The target was the sulfurtransferase complex subunit TusD.

Target sequence: MKIGVMVLEGPYQHQAADSAYHFVKAALARGHEITGIFLFTDGVNLANRFISPPGERNLSEMYDELAGQGIDVVACTACAKFRGMKRDLAAANIRLSGLGSLAEMLQNSDRFVTFGD

Starting minibinder sequence: AAPPITEEELREILRRLLSGQRVLKVEGLEVFPVKRPGGRLFVRVPRRATREQIEKLIELEEP

Backbone model:
């Protein structure tokens, strides 16, 4: 099955980033394809490699690892502009792109799952 | 091959995914099937979903 994911909440706010990561790993373990992960609204901050609090897992590294494995991980460009999130701050394998990428993920997915509020 | 999602369709999908309104509730999950060729299933996960509920998303059948 082809599955797309959207994350609406930034790192360390609530469960959304952890829940989405767990879901993606579980789906891959079951042989499903992840068409992409779209980081929207506050979720764009998950791309920021400099958000690395001591004593916590670095969530941006976890999402960058997924991107390095070939999953299309995209932070929404417009949302990033509202939050001061820029290419220079973003993890190496995470793309900054617009809603066209979201539309492609939606088009290519049998199921689309959104985490966060 | 299904036709590309239009800008209007994308805006409507986003509105439904981002709204607080529930369409259907399956195992504590908000689900809204999109009526189109292929029958896409859109799911929104509640803020406090358990790992068990999250894993059930993989097993959900088309309603």
């Amino acid at each position: 099955m082809k599955i797309g994911v959207m994350v609406l909440e930034g790192p360390y706010q609530h469960q959304a980033a952890d829940s989405a990561y767990h879901f993606v790993k579980a789906a891959l373990a079951r042989g499903h394809e992840i068409t992409g992960i779209f980081l929207f609204t506050d979720g764009v901050n998950l791309a920021n490699r400099f958000i690395s609090p001591p004593g916590e897992r670095n969530l941006s590294e976890m999402y960058d690892e997924l991107a390095g494995q070939g999953i299309d991980v995209v932070a929404c460009t417009a949302c990033a502009k509202f939050r001061g999130m820029k290419r220079d701050l973003a993890a190496a394998n995470i793309r900054l792109s617009g809603l066209g990428s979201l539309a492609e993920m939606l088009q290519n997915s049998d199921r689309f799952v959104t985490f966060g509020d | 091959a299904a036709p590309p999602i239009t800008e209007e369709e994308l805006r409507e999908i986003l509105r439904r995914l981002l709204s607080g309104q529930r369409v259907l509730k399956v195992e504590g999950l908000e689900v809204f099937p999109v009526k189109r060729p292929g029958g896409r299933l859109f799911v929104r996960v509640p803020r406090r979903a358990t790992r068990e509920q999250i894993e059930k998303l993989i097993e959900l059948e088309e309603p």

All structures and effects below came from comparing computed models, and none was measured.

## Candidate 1

The binder received F42W in strand 3 and R48K in a loop. The starting design, the first reference, had no reliable pose from which to read contacts. Scoring placed the candidate about level with it in predicted binding. These conservative substitutions left the pose unresolved and were not kept.

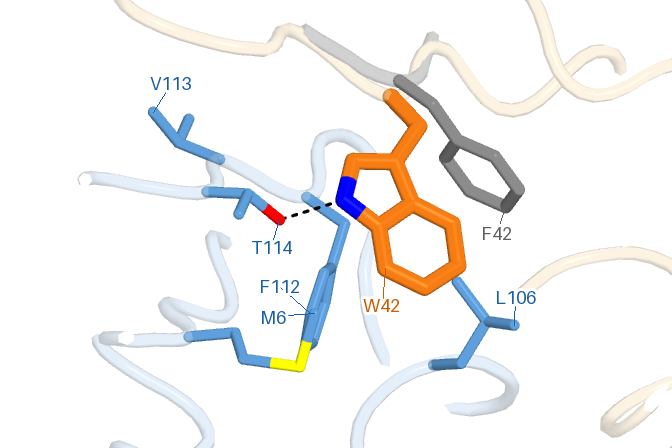
F42W near target M6, L106 and F112, with the old side chain gray, the new one orange and target residues blue. Dashes in these pictures mark polar contacts in a single prediction; some don't hold up in repeat predictions, and the text doesn't count them.

## Candidate 2

L10Y in helix 1 and E61D in a loop also replaced residues without assignable contacts. The pair was annotated as reducing predicted affinity and was dropped. The binder still lacked a dependable placement, so contacts could not explain the decline.

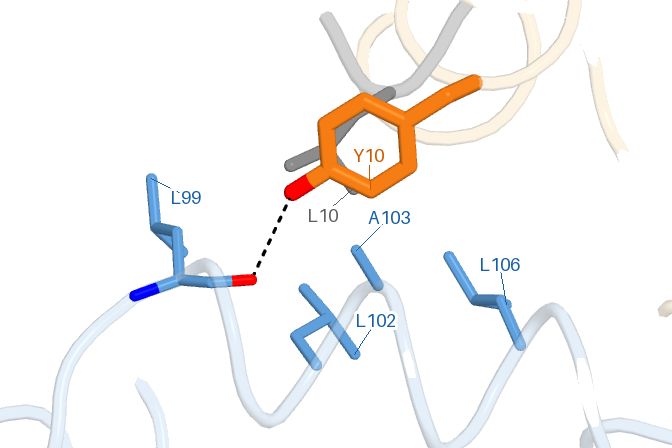
L10Y near target L99, L102, A103 and L106.

## Candidate 3

R40Q and V43S altered strand 3 of the still unplaced binder. The predicted binding call was a gain, and this candidate became the reference. A defined pose emerged: binder Q40 hydrogen-bonded to the backbone of target L106, Q107 and S109, while binder S43 paired backbone to backbone with target F112 and T114. The glutamine amide may suit exposed backbone at the end of the target helix, although neither substitution was tested alone.

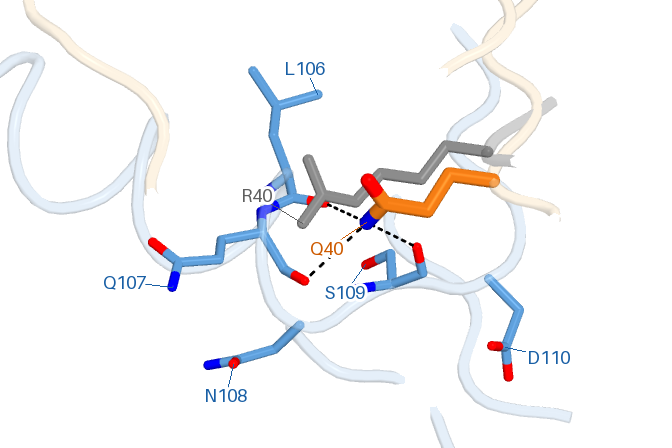
R40Q beside target L106, Q107 and S109.

## Candidate 4

L14M, R48F and L57E were combined. Binder L14, in helix 1, had packed against target M6, F40 and L102; loop residue R48 had grazed target Q15, and helix 2 residue L57 target F23 and V113. Predicted binding fell far below the reference, and no reliable pose remained. Disturbed helix 1 packing or a new charge beside nonpolar target residues may have contributed.

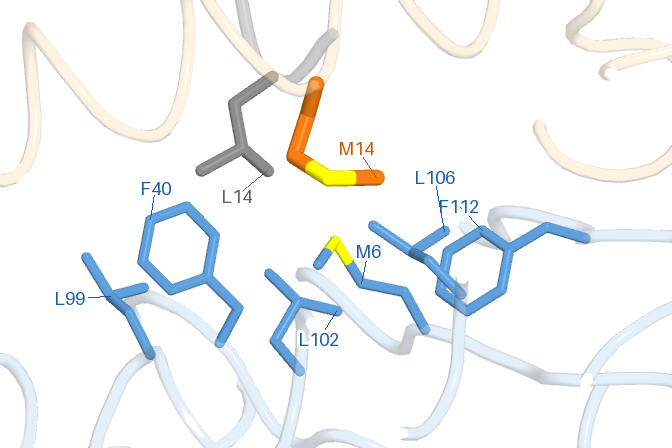
L14M among target M6, F40 and L102.

## Candidate 5

Q40I and L41D changed neighbors in strand 3. Binder Q40 had bonded to the end of the target helix, and L41 had paired with the backbone of target D110 and F112 while resting against R111. The annotation was a large reduction in predicted affinity, with the pose becoming uncertain. Isoleucine cannot form side-chain hydrogen bonds and aspartate favors strands poorly, so either could have loosened this segment.

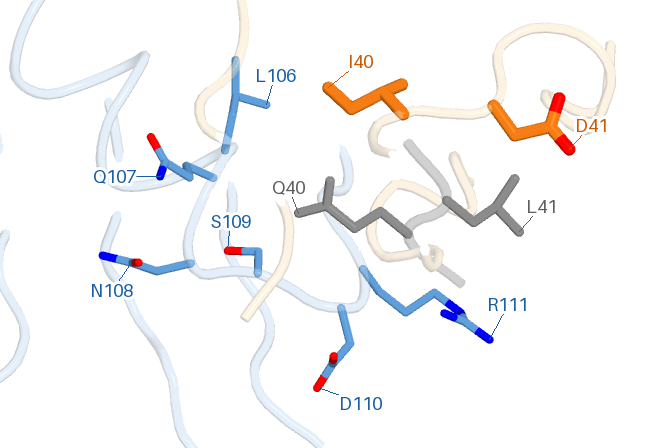
Q40I and L41D laid onto the reference pose, beside target L106 through R111.

## Candidate 6

I13W enlarged a helix 1 residue that had brushed target L106. I58K replaced a helix 2 residue seated against target F23, A26, A27, R30 and H32. The computed binding call was a large loss, without a credible pose. Lysine probably suited this mostly nonpolar patch beside an arginine poorly, though the bulky tryptophan may also have mattered.

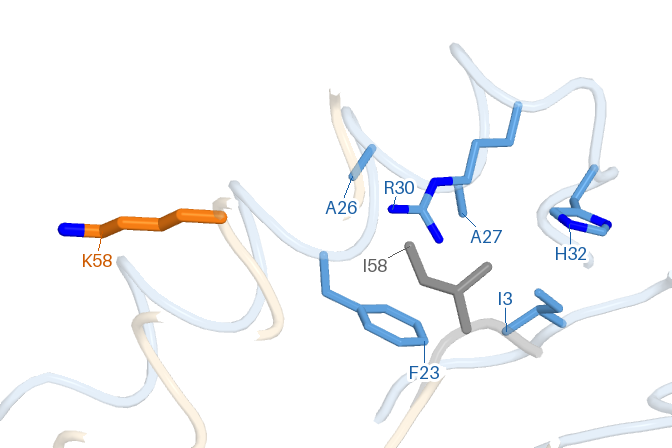
I58K laid onto the reference pose, near target F23, A26, A27 and R30.

## Candidate 7

L14I and L18F in helix 1 accompanied S43I in strand 3. Binder L14 had contacted target M6, F40 and L102, binder L18 target L8, and binder S43 the target strand's backbone. Scoring put predicted binding above the reference, and all three were carried forward.

Binder F18 reached target L8 and F40, whereas I14 retained only target L102, and binder E55 lost target A26. Binder I43 preserved the backbone pairing. The larger aromatic ring and isoleucine's preference for strands plausibly outweighed the lost packing.

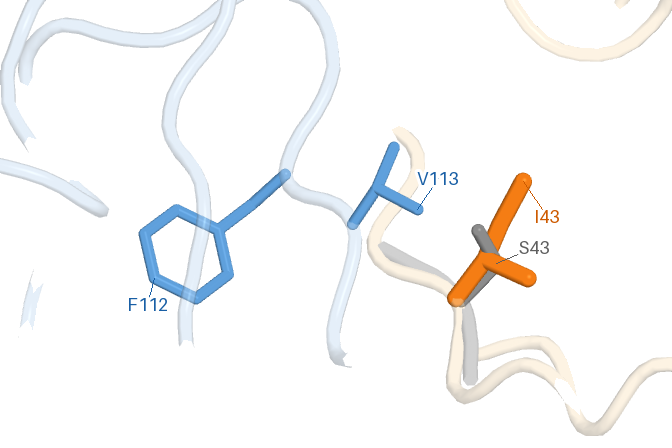
S43I beside target F112 and V113.

## Candidate 8

A2T changed a loop residue lightly touching target Q107. R44L removed a strand 3 arginine that had packed against target T114, hydrogen-bonded to the G116 backbone and formed a salt bridge with D117. The pair was annotated as strongly affinity-reducing in the model, and the binder could no longer be placed reliably. Leucine can make neither polar interaction, which suggested R44L as the likelier cause.

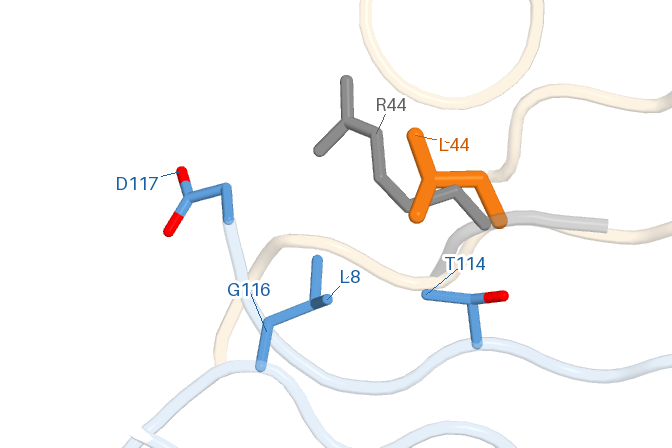
R44L near target T114, G116 and D117.

## Candidate 9

E7R altered a helix 1 residue with no persistent target contact, and R48G a loop residue that had grazed target Q15. The predicted binding call was a large gain, establishing a new reference.

The backbone of binder G48 hydrogen-bonded to target Q15, while R7 only brushed target L99. Binder V45 gained backbone pairing with target G116, and binder F18 and E59 reached target D117 and M1, respectively. Binder L10 lost target A103, and binder I58 target H32. Glycine's flexibility may have let the loop settle and the pairing extend, but its contribution was not isolated.

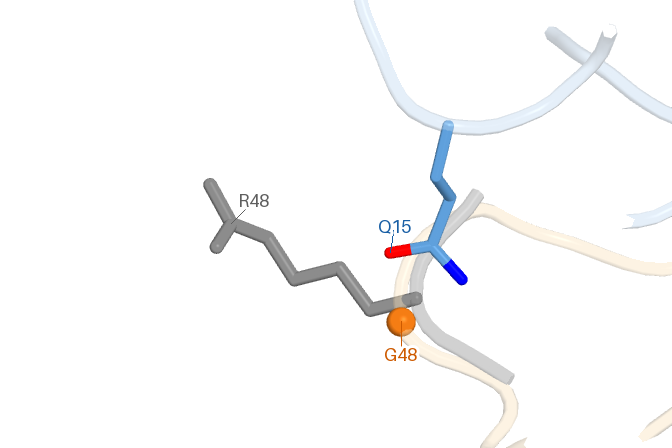
R48G beside target Q15.

## Candidate 10

P37S changed a strand 2 residue without steady contacts. R47D reversed the charge of a loop residue that had formed salt bridges with target E9 and D117, and had bonded to and packed against H14. The candidate scored above the reference in predicted binding and replaced it.

Binder D47 still rested on target H14 but lay near the like charges of E9 and D117, and binder F18 lost target D117. These apparently unfavorable changes did not explain the improvement.

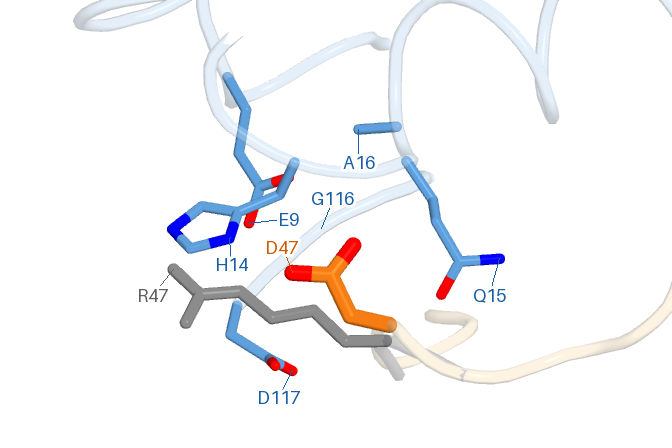
R47D near target E9, H14 and D117.

## Candidate 11

P4V and A49L in loops were combined with F32P in strand 2. Binder P4 had skimmed target Q107, F32 had made no lasting contact, and the A49 backbone had bonded to target Q15. The annotation was a steep drop in predicted affinity, with no trustworthy pose. Proline lacks a backbone amide hydrogen and may have disrupted the binder's own sheet.

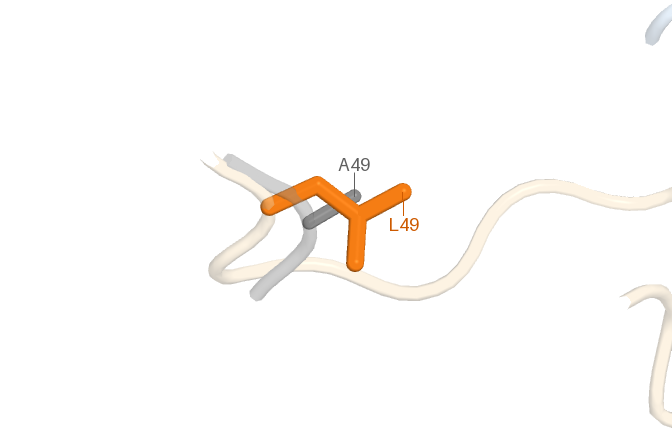
A49L, with no target residue close enough to be drawn.

## Candidate 12

I43V and R44Q shortened adjacent strand 3 side chains. Binder I43 had paired with target F112 and T114 and by now packed against V113, while R44 had engaged target T114, G116 and D117. The modelled binding call was a large loss, and the pose became unreliable. Neutral glutamine cannot form the salt bridge, and valine may have offered less packing.

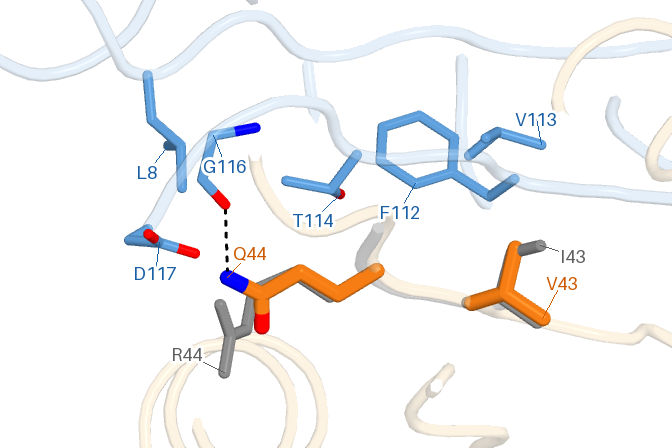
R44Q and I43V near target V113, T114, G116 and D117.

## Candidate 13

P3D replaced a loop residue in marginal contact with target Q107, and R44H replaced the arginine bridging to target D117. Scoring left predicted binding far below the reference, without a settled pose. Histidine is shorter and mostly uncharged. The repeated losses implicated binder R44, although every replacement had come with another substitution.

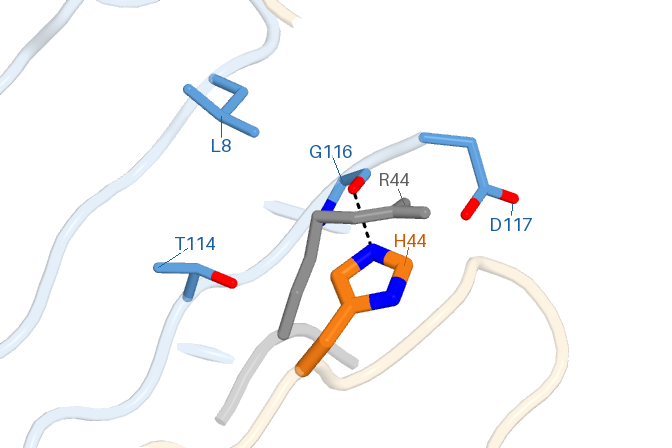
R44H near target T114, G116 and D117.

## Candidate 14

L10N, V45I and I58K spanned both helices and strand 3. Binder L10 had contacted target L99 and L102, and V45 had paired with target T114 and G116 while touching F115. Binder I58 had covered target F23, A26, A27 and R30. The set was annotated as sharply lowering expected affinity, and no clear pose survived. Polar side chains on two hydrophobic patches were a plausible cause.

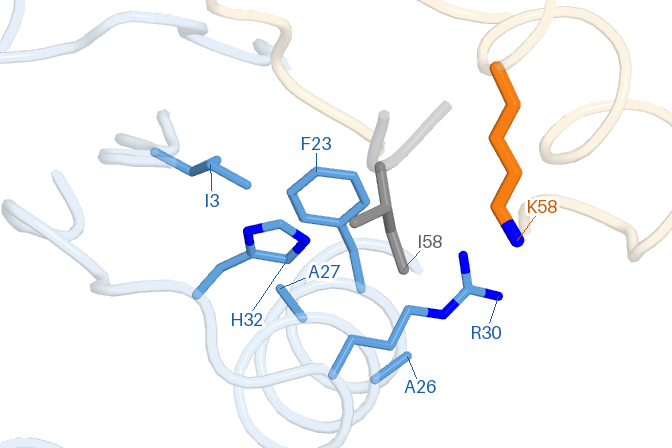
I58K overlaid on the reference pose, near target F23, A26, A27 and R30.

## Candidate 15

A49T changed the loop residue whose backbone bonded to target Q15, and L57V a helix 2 residue that had grazed target F23. The predicted binding call was a large loss.

Here the pose persisted: binder T49 kept its bond, V57 packed against target F23 and V113, and helix 1 gained packing with target L102, A103 and L106. However, binder Q40 lost its bond to target Q107, and binder I5 and R44 lost packing with target A103 and T114, respectively. A shift at these anchors may have outweighed the added contacts.

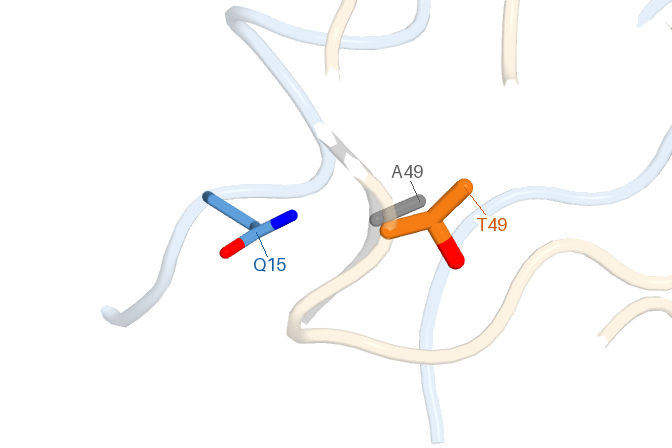
A49T beside target Q15.

## Candidate 16

F42L shrank a strand 3 residue lying against target L106 and F112. I54T altered a helix 2 residue contacting target S19, F23 and F115. Scoring placed predicted binding far below the reference, and the pose was indeterminate. Both substitutions removed nonpolar surface, probably weakening packing against the target's aromatic rings.

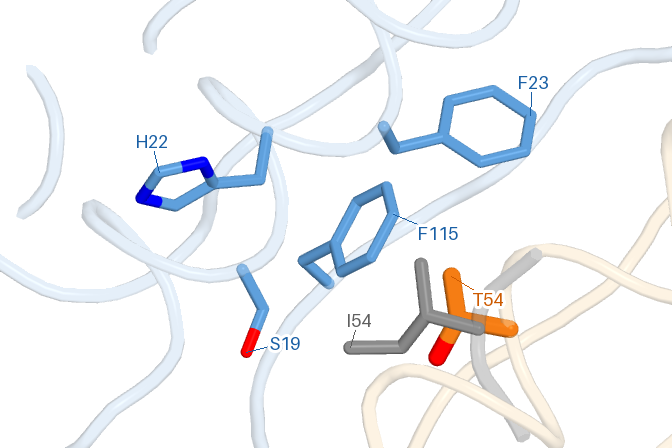
I54T near target S19, F23 and F115.

## Final design and interface preferences

Candidate 10 was the best design overall, with a confidently modelled interface and far better predicted binding than the start. It carried E7R, L14I, L18F, P37S, R40Q, V43I (by way of serine), R47D and R48G.

Final sequence: AAPPITREELREIIRRLFSGQRVLKVEGLEVFPVKRSGGQLFIRVPDGATREQIEKLIELEEP

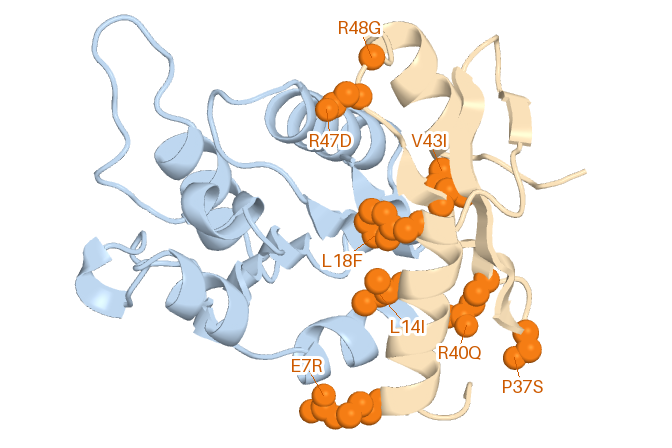
The final complex, with the target pale blue, the binder pale orange and side chains differing from the start as orange spheres.

The predictions favored a binder strand, L41 through V45, paired with the backbone of target D110 through G116. Its preferred side chains were hydrophobic at 41, 43 and 45 and aromatic at 42, with glutamine at 40 bonding to the end of the target helix and arginine at 44 reaching target D117. Small loop residues, binder G48 and A49, suited backbone bonding to target Q15.

Around the strand, the models favored nonpolar binder residues: I5 and L10 against the target helix spanning L99 to Q107, F18 against target L8, and I54 and I58 around target F23. Binder R51 and E55 added salt bridges to target D18 and R30, whereas salt bridges from binder position 47 appeared dispensable.

The predictions disfavored candidates that replaced binder R44, put polar residues at 10, 41, 54 or 58, enlarged A49, or introduced proline at 32. Because substitutions always came in groups, each of these preferences remained an inference.